Q: A tryptophan on a helix stands out at this site on a 3'-5' exonuclease domain-containing protein from Liliopsida, and our binder is a nanobody.

The target sequence is: MATDTYVTEVAFGSDVITTTVTSSGAAVDGWLRDVRSAYGPGLVVGLDVEWRPSFRADQNPVALLQLCVDRSCLIFQFLHADFVPASLGRFLANPGDCFVGVGVDKDAERLSDDHGLAVSNTVDLRPLAAERMGRPDLRQAGLQAVVRAVLGADVVKPQRVTMSRWDAYCLSNEQIRYACIDAFVSFQVGWSLLRT

The starting nanobody is: QVQLQESGGGLVQSGGSLRLSCAASRNISSFLAMGWYRQAPGNQRELVASILRSGFAIYVDSVKGRFTISRDIAENTVYLQMNSLNPEDTAVYYCKGSTFGRPSGGDYWGKGTQVTVSS

In silico complex, binder last:
Amino acid sequence: MATDTYVTEVAFGSDVITTTVTSSGAAVDGWLRDVRSAYGPGLVVGLDVEWRPSFRADQNPVALLQLCVDRSCLIFQFLHADFVPASLGRFLANPGDCFVGVGVDKDAERLSDDHGLAVSNTVDLRPLAAERMGRPDLRQAGLQAVVRAVLGADVVKPQRVTMSRWDAYCLSNEQIRYACIDAFVSFQVGWSLLRT
Amino acid sequence: QVQLQESGGGLVQSGGSLRLSCAASRNISSFLAMGWYRQAPGNQRELVASILRSGFAIYVDSVKGRFTISRDIAENTVYLQMNSLNPEDTAVYYCKGSTFGRPSGGDYWGKGTQVTVSS
């Protein structure tokens, strides 16, 4: 099977995120090693997933995993991968790291169901933000509202992108930007609230 | 590296006020959060107040209504206005900034400033 790795820069506000889009298990292994080396143990990791929406009763499998630490983001294309590296399983299962996102426990369930990957330590940003800020309304909020409350930033989520073909061999620039930004802002919110 | 410098501590009578300042060596809008922690002798360092990148302020219950955290982005400075001080507020106060970066996960601390509240 042919695999591909593409590195690009995604801008969000004043931040530039180095984004690795890959279907290569070896590239995933390399990215994980680099992140561990640069930041050490006790990571906060923004985690998100994407799948192609289905109008049928059955769900399509998770197509993308996004992981973001600092200004480095991985977008892994499961459905076109040569293999899923054992290092990814070990990384996600490490209880010393904290995987954050809105609805991240449901994302972890999908990773387990679709790809046999366990995420040991998840923190949903909604109850975290609600408790830390004394804002009960945030318990039921979407990512956009949580990001606005914590960061003062606006995240755009156009339906044409959210409902797009996430299982495509070649992701569009719009898809890459959307996937990256969701993981990145999840990292930023988690970092801000957990280290306060 | 980021440097944080506290000032404004001192001795004050119970019921009095102090304003602490924390000057940063770089743009404070780059921090995801900044805040004040305090440590009394024999105790662990504890959060007092934090200001998020959005400008939203978080306080521990013991200081709500008495303390106000604020920032001046143009001056790269975070403030803690402390009113209605009581002897239990006596501690070394530390400024903290949280940001991305290497090494050690992006937390930066000042050296601290002493606040002493006499009865």
């Amino acid at each position: 099977m042919a695999t591909d790795t593409y590195v690009t820069e995604v801008a969000f506000g004043s931040d530039v995120i180095t984004t690795t889009v890959t279907s290569s298990g070896a590239a995933v292994d390399g990215w994980l090693r680099d992140v561990r080396s640069a930041y050490g143990p006790g990571l906060v990791v923004g985690l998100d997933v994407e799948w192609r929406p289905s109008f049928r009763a059955d769900q399509n499998p998770v197509a993308l995993l996004q992981l973001c630490v600092d200004r480095s983001c991985l977008i892994f294309q499961f459905l076109h991968a040569d293999f899923v590296p054992a290092s990814l399983g070990r990384f996600l299962a490490n209880p010393g790291d904290c995987f954050v996102g809105v609805g991240v426990d449901k994302d972890a369930e999908r990773l387990s169901d679709d790809h046999g990957l366990a995420v040991s330590n998840t923190v949903d940003l909604r109850p975290l933000a609600a408790e830390r800020m004394g804002r009960p309304d945030l318990r039921q909020a979407g990512l956009q509202a949580v990001v606005r409350a914590v960061l003062g930033a606006d995240v755009v989520k156009p339906q044409r992108v959210t409902m797009s073909r996430w299982d495509a061999y070649c992701l569009s620039n719009e898809q890459i930007r959307y996937a990256c930004i969701d993981a990145f802002v999840s990292f930023q919110v988690g970092w801000s609230l957990l280290r306060t | 590296q980021v440097q944080l410098q506290e000032s404004g501590g001192g001795l004050v009578q119970s019921g009095g006020s102090l304003r602490l300042s924390c000057a940063a060596s770089r743009n404070i809008s780059s921090f995801l959060a900044m805040g004040w922690y305090r440590q009394a002798p024999g105790n662990q360092r504890e959060l007092v107040a934090s200001i998020l990148r959005s400008g939203f302020a978080i306080y521990v219950d013991s200081v709500k209504g008495r303390f106000t955290i604020s920032r001046d982005i143009a001056e790269n400075t975070v403030y803690l206005q402390m009113n209605s001080l009581n002897p239990e507020d006596t501690a070394v106060y530390y400024c903290k900034g949280s940001t991305f970066g290497r090494p050690s996960g992006g937390d930066y601390w000042g050296k601290g400033t002493q606040v002493t509240v006499s009865s």

How do they meet?

A: Every structure and binding outcome here is computed, not measured. Numbering runs sequentially along each chain, without an antibody scheme. That tryptophan, target W191, lies against the binder's CDR1 residue L32. CDR2 covers target M133, V150 and L151, while CDR3 reaches target F184, F187 and R195.

Q: Say the first trial puts L52->F into the binder. Is the prediction a gain, a loss or no real change in binding?

A: A gain, and it carries forward. In CDR2, leucine rests against target M133 and V150. Phenylalanine keeps both and also reaches S192, L193 and T196, so the larger ring probably fills a mostly nonpolar space between helices more completely.

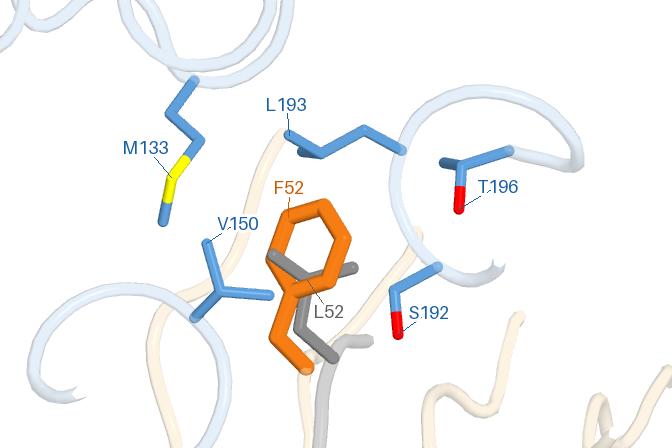
L52->F, with the old side chain gray, the new one orange, and target residues including M133, V150 and L193 blue. In every panel, a dashed line is a polar contact in that particular model; some don't hold up in repeat predictions, and the text doesn't count them.

Q: What is the verdict on L32->R/D107->E: tighter, looser or the same predicted binding?

A: Far looser. Binder L32 sits against target Q188, W191 and S192, and D107 in CDR3 forms a salt bridge with target R195. The variant has no reliable placement. Arginine may bring an unwelcome charge to a packed position, but the substitutions cannot be judged separately.

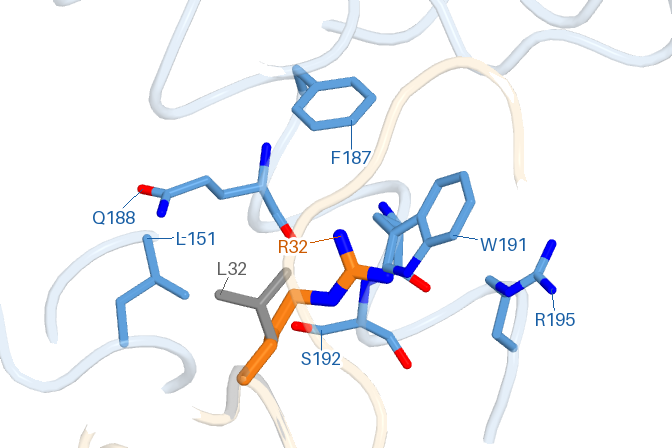
L32->R, overlaid on the earlier pose, near target Q188, W191 and S192.

Q: Would swapping the best design so far for the L32->M variant improve predicted binding?

A: No, it is a setback. Methionine meets the same target residues as leucine, but binder F100 loses its contact with target W191. The longer, more flexible chain may disturb the packing around that tryptophan.

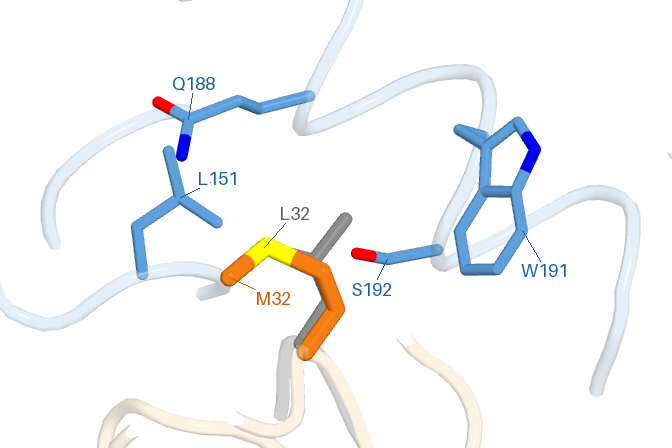
L32->M beside target Q188, W191 and S192.

Q: Is F52->Q/G101->L predicted to bind less well than the best design so far?

A: Yes, much less well, and its position on the target is uncertain. Polar glutamine probably cannot replace the ring against target M133, V150 and L193. Binder G101 in CDR3 only grazes target Y39, D70 and W191, but leucine there could crowd or reshape the loop.

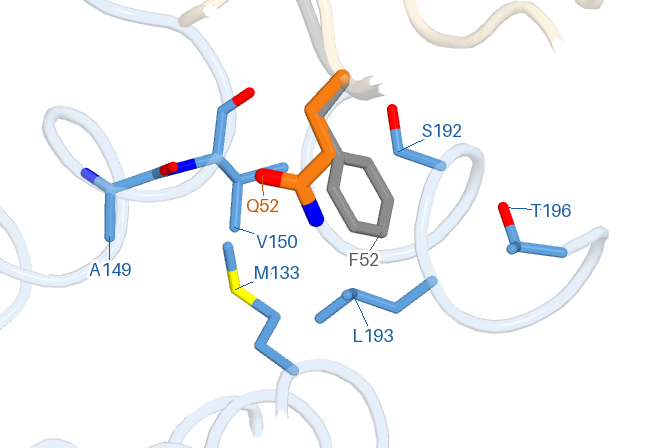
F52->Q, overlaid on the earlier pose, among target M133, V150 and L193.

Q: Suppose we introduce F100->E. Do we expect a gain, a loss or no real change?

A: A large loss. This CDR3 phenylalanine nestles against target F184, F187, Q188 and W191, along with D70 and R71. Glutamate gains a salt bridge to target R71, but gives up that packing and sits near the negative D70. The ion pair apparently cannot repay those costs.

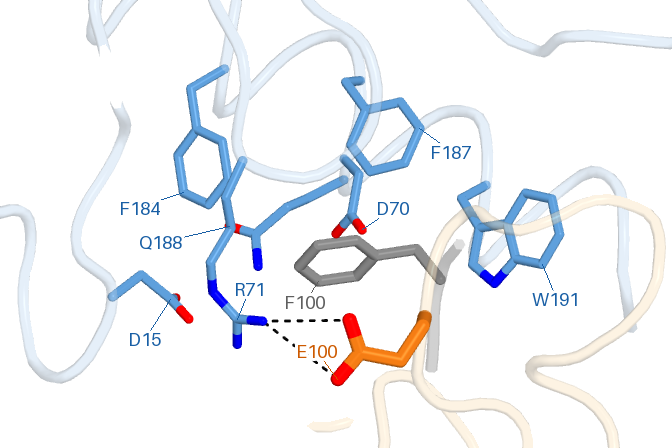
F100->E among target D70, R71, F184, F187 and W191.

Q: How does L32->D/F52->W/I58->L/F100->Y come out in the predictions: tighter, looser or the same?

A: Far looser, with no dependable pose. Binder L32, F52 and F100 all cover nonpolar surface, and I58 in CDR2 leans on target M133. A charge beside target W191 or oversized rings could be responsible, though none is tested alone.

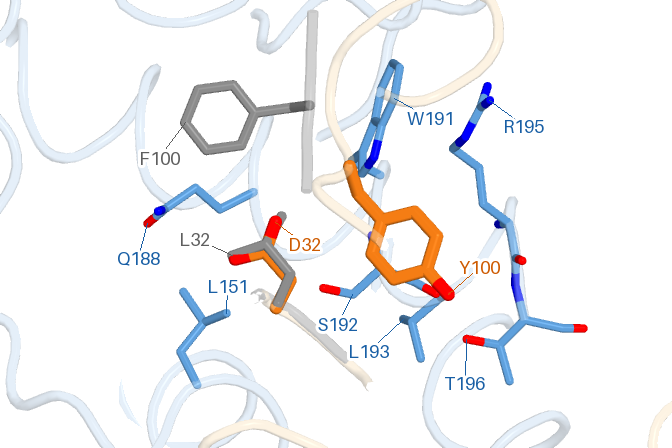
F100->Y and L32->D, overlaid on the earlier pose, with target Q188, W191 and S192.

Q: Would I58->Y/K96->R be a predicted improvement on the best design so far?

A: No, a major setback. Binder I58 touches target M133, and K96 in CDR3 hydrogen-bonds to the backbone of target R195. Both replacements are bulkier and may fit poorly, but the new contacts are too uncertain to tell.

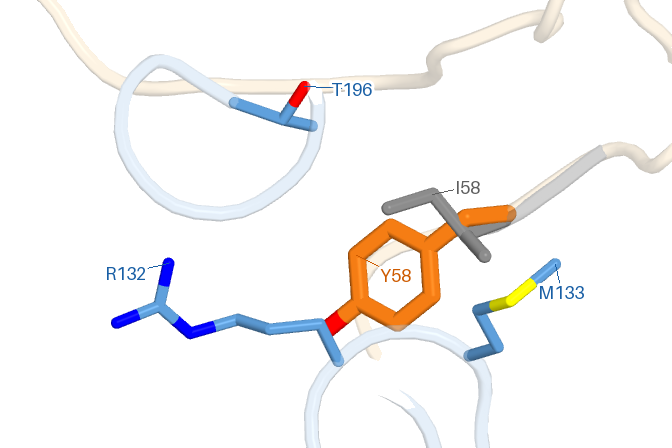
I58->Y, overlaid on the earlier pose, near target R132, M133 and T196.

Q: Does S50->T/F52->S/S54->L/G101->V bind less well in the modelling?

A: Yes, far less well, and no convincing complex emerges. The variant removes the binder's F52 ring and the S54 hydroxyl, which hydrogen-bonds to the backbone of target A149 and V150. It also enlarges binder S50 and G101, which only skim the target. Any of these could contribute.

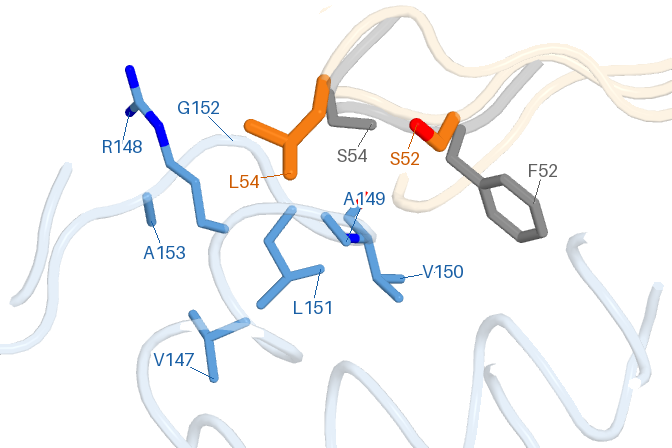
S54->L and F52->S, overlaid on the earlier pose, with target A149, V150 and L151.

Q: Say we make S54->K alone. Is that a computed gain, a loss or no real change?

A: A large loss. Serine tucks this part of CDR2 against target V150 and L151, hydrogen-bonding through both side chain and backbone. The lysine variant cannot be placed reliably, which suggests that so close an approach needs a small hydrogen-bonding residue.

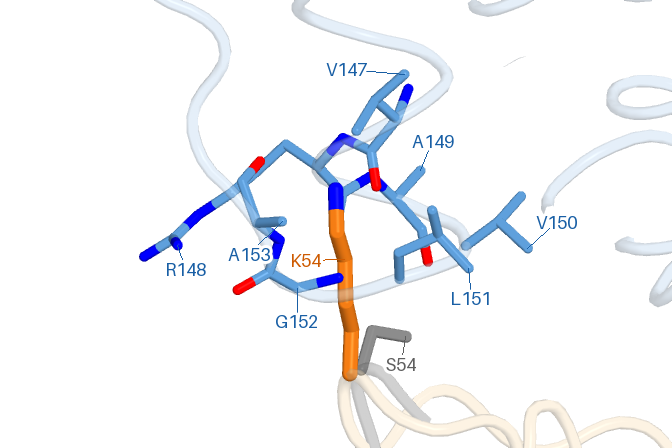
S54->K, overlaid on the earlier pose, beside target A149, V150 and L151.

Q: Give a verdict on R53->S/F56->Y/G101->A/G106->L: is modelled binding tighter, looser or the same?

A: Much looser. In CDR2, R53 lies on target L151 and F56 on target M133 and R135, while both CDR3 glycines brush target W191. Lost packing or a stiffer loop is plausible, but without a trustworthy pose the cause stays open.

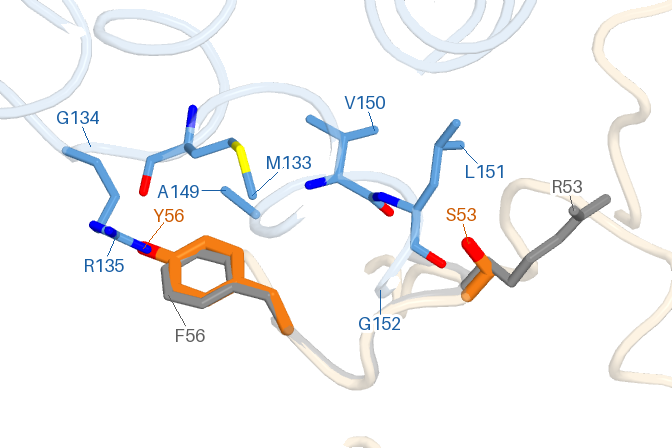
F56->Y and R53->S, overlaid on the earlier pose, near target M133, R135 and L151.

Q: Would moving to L32->V/S50->A/K96->E/D107->Q improve our predicted hit?

A: No, it is a setback. The shorter valine loses target Q188, while alanine, like serine, just skims target T196. Both the hydrogen bond and the salt bridge to target R195 disappear. Binder R102 gains packing on target Y39, apparently too little to compensate.

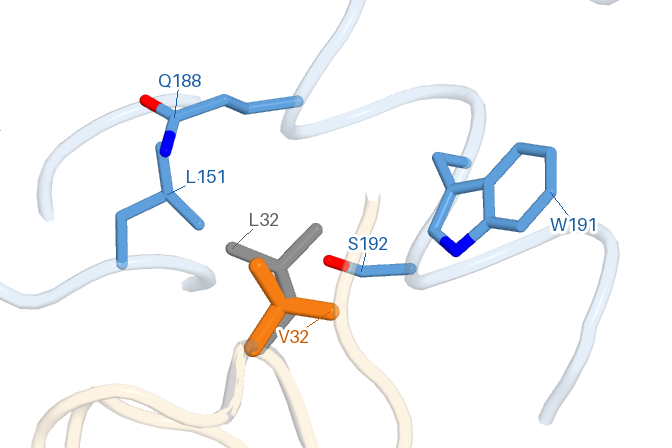
L32->V beside target Q188, W191 and S192.

Q: Is S98->L/P103->A expected to bind less well than the best design so far?

A: No, it is predicted to bind far better, and both CDR3 substitutions are kept. Serine hardly reaches target W191 and R195, whereas leucine settles against both and against S192. Alanine retains proline's contact with target Y39. Covering the tryptophan with a nonpolar side chain is a likely explanation, although replacing proline could also help the loop.

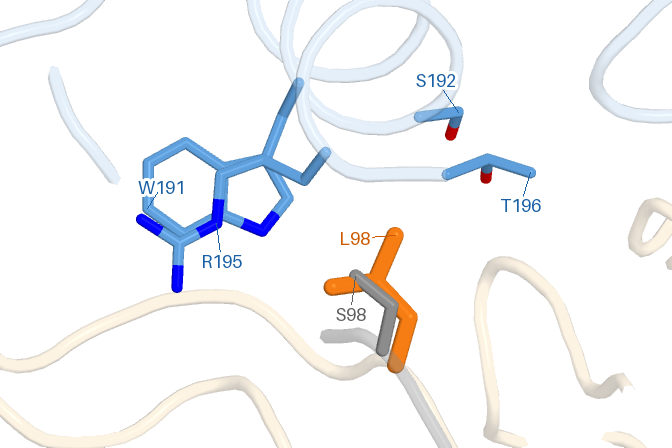
S98->L beside target W191, S192 and R195.

Q: Suppose we build in F52->Q/K96->T/F100->K/A103->Y. Is there a predicted gain, a loss or no real change?

A: A large loss, leaving no credible pose. The binder trades its rings at 52 and 100 for polar or charged chains, probably a poor match for their nonpolar surroundings. Losing the lysine that bonds to target R195, or adding bulk beside target Y39, may also matter.

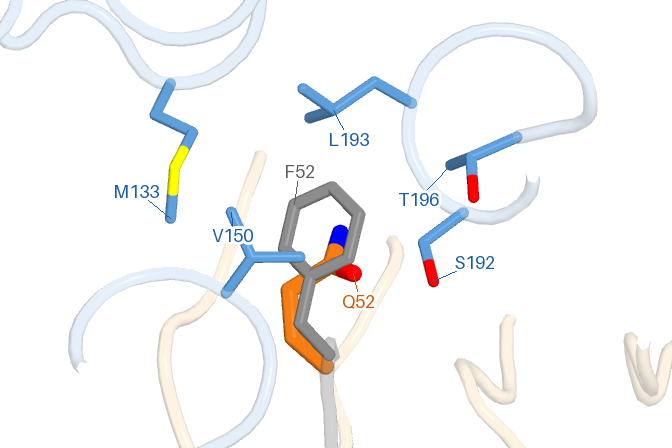
F52->Q, overlaid on the earlier pose, with target M133, V150 and L193.

Q: What about S50->N/F52->I/F100->Y/G101->K: tighter, looser or the same in the predictions?

A: Far looser, and the new contacts are unresolved. Isoleucine may lack the reach of binder F52 between target M133 and L193. Tyrosine and lysine could crowd the region around target D70 and R71, and asparagine adds bulk near target T196.

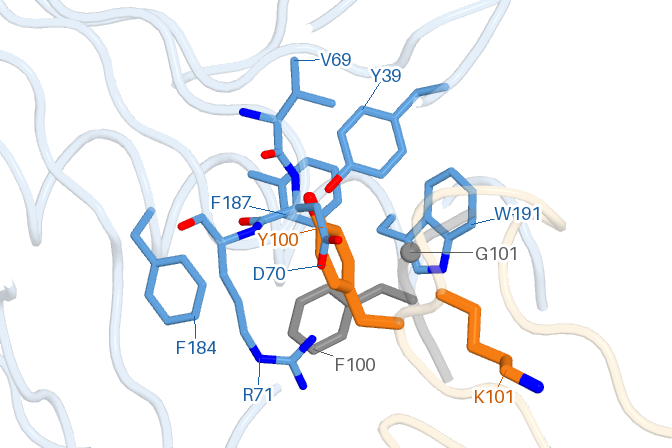
F100->Y and G101->K, overlaid on the earlier pose, near target Y39, D70, R71 and F187.

Q: Would replacing the best design so far with L32->M/F100->L/R102->M/D107->E improve predicted binding?

A: Yes, it is an improvement, and all four carry forward. Binder M32 and L100 each pick up target Q188, and L100 leaves target D70 while keeping the aromatic contacts. In CDR3, M102 lies against target Y39, which arginine only grazes, and E107 touches target R195 as lightly as aspartate does. No substitution earns the credit alone. Since L32->M by itself is a setback in an earlier design, its effect either depends on its neighbours or is outweighed here.

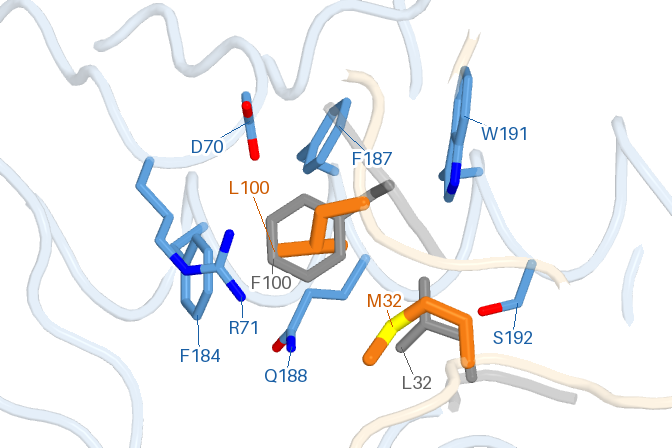
F100->L and L32->M with target F184, F187, Q188 and W191.

Q: Does the M102->T variant bind less well, as modelled?

A: Yes, far less well, with no secure placement. Threonine is shorter, branched and more polar, so it probably cannot reproduce methionine's fit against the ring of target Y39.

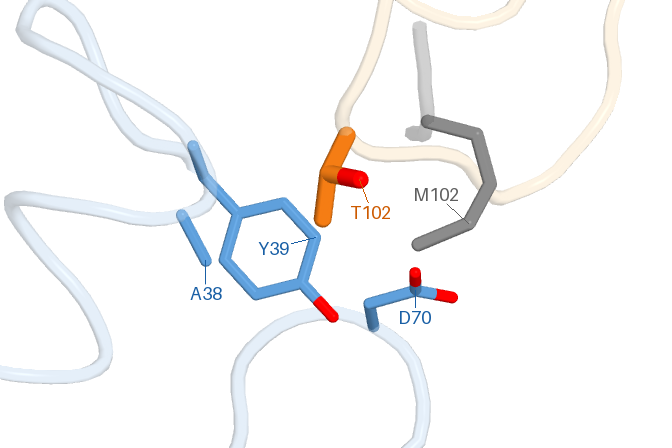
M102->T, overlaid on the earlier pose, near target A38, Y39 and D70.

Q: Which design is best overall?

A: The one carrying L32->M/L52->F/S98->L/F100->L/R102->M/P103->A/D107->E. It is predicted to bind far better than the start, with a confidently modelled interface.

Its sequence is: QVQLQESGGGLVQSGGSLRLSCAASRNISSFMAMGWYRQAPGNQRELVASIFRSGFAIYVDSVKGRFTISRDIAENTVYLQMNSLNPEDTAVYYCKGLTLGMASGGEYWGKGTQVTVSS

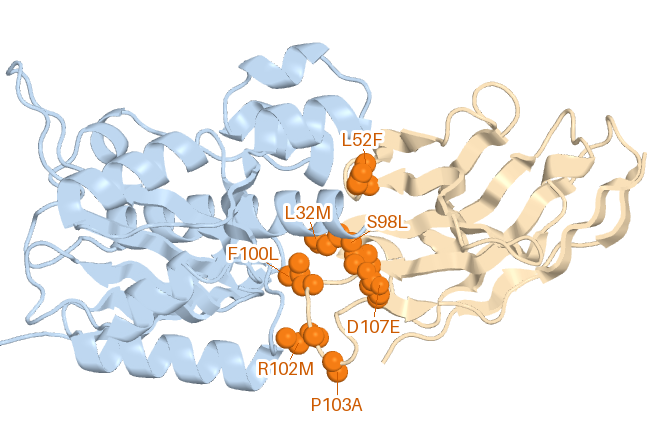
The whole final complex, with the target pale blue, the binder pale orange and side chains that differ from the start as orange spheres.

Q: So what does this target want from a binder?

A: The predictions favor nonpolar side chains around target W191 and its neighbours F184 and F187: leucine at binder position 98, leucine or phenylalanine at 100, and leucine or, depending on context, methionine at 32. Single substitutions support phenylalanine at binder 52 between target M133, V150 and L193, methionine at 102 against target Y39, and a small serine at 54 against the target backbone.

Polar contacts frame that packing in the final model. Binder R53 pairs with target D15, while binder K96 and T99 hydrogen-bond to target R195 and W191, respectively.

The predictions disfavor glutamate at binder 100, lysine at 54 and threonine at 102. Charge at 32, polar residues at 52 and replacements for G101 also look best avoided, though that evidence comes only from combined substitutions.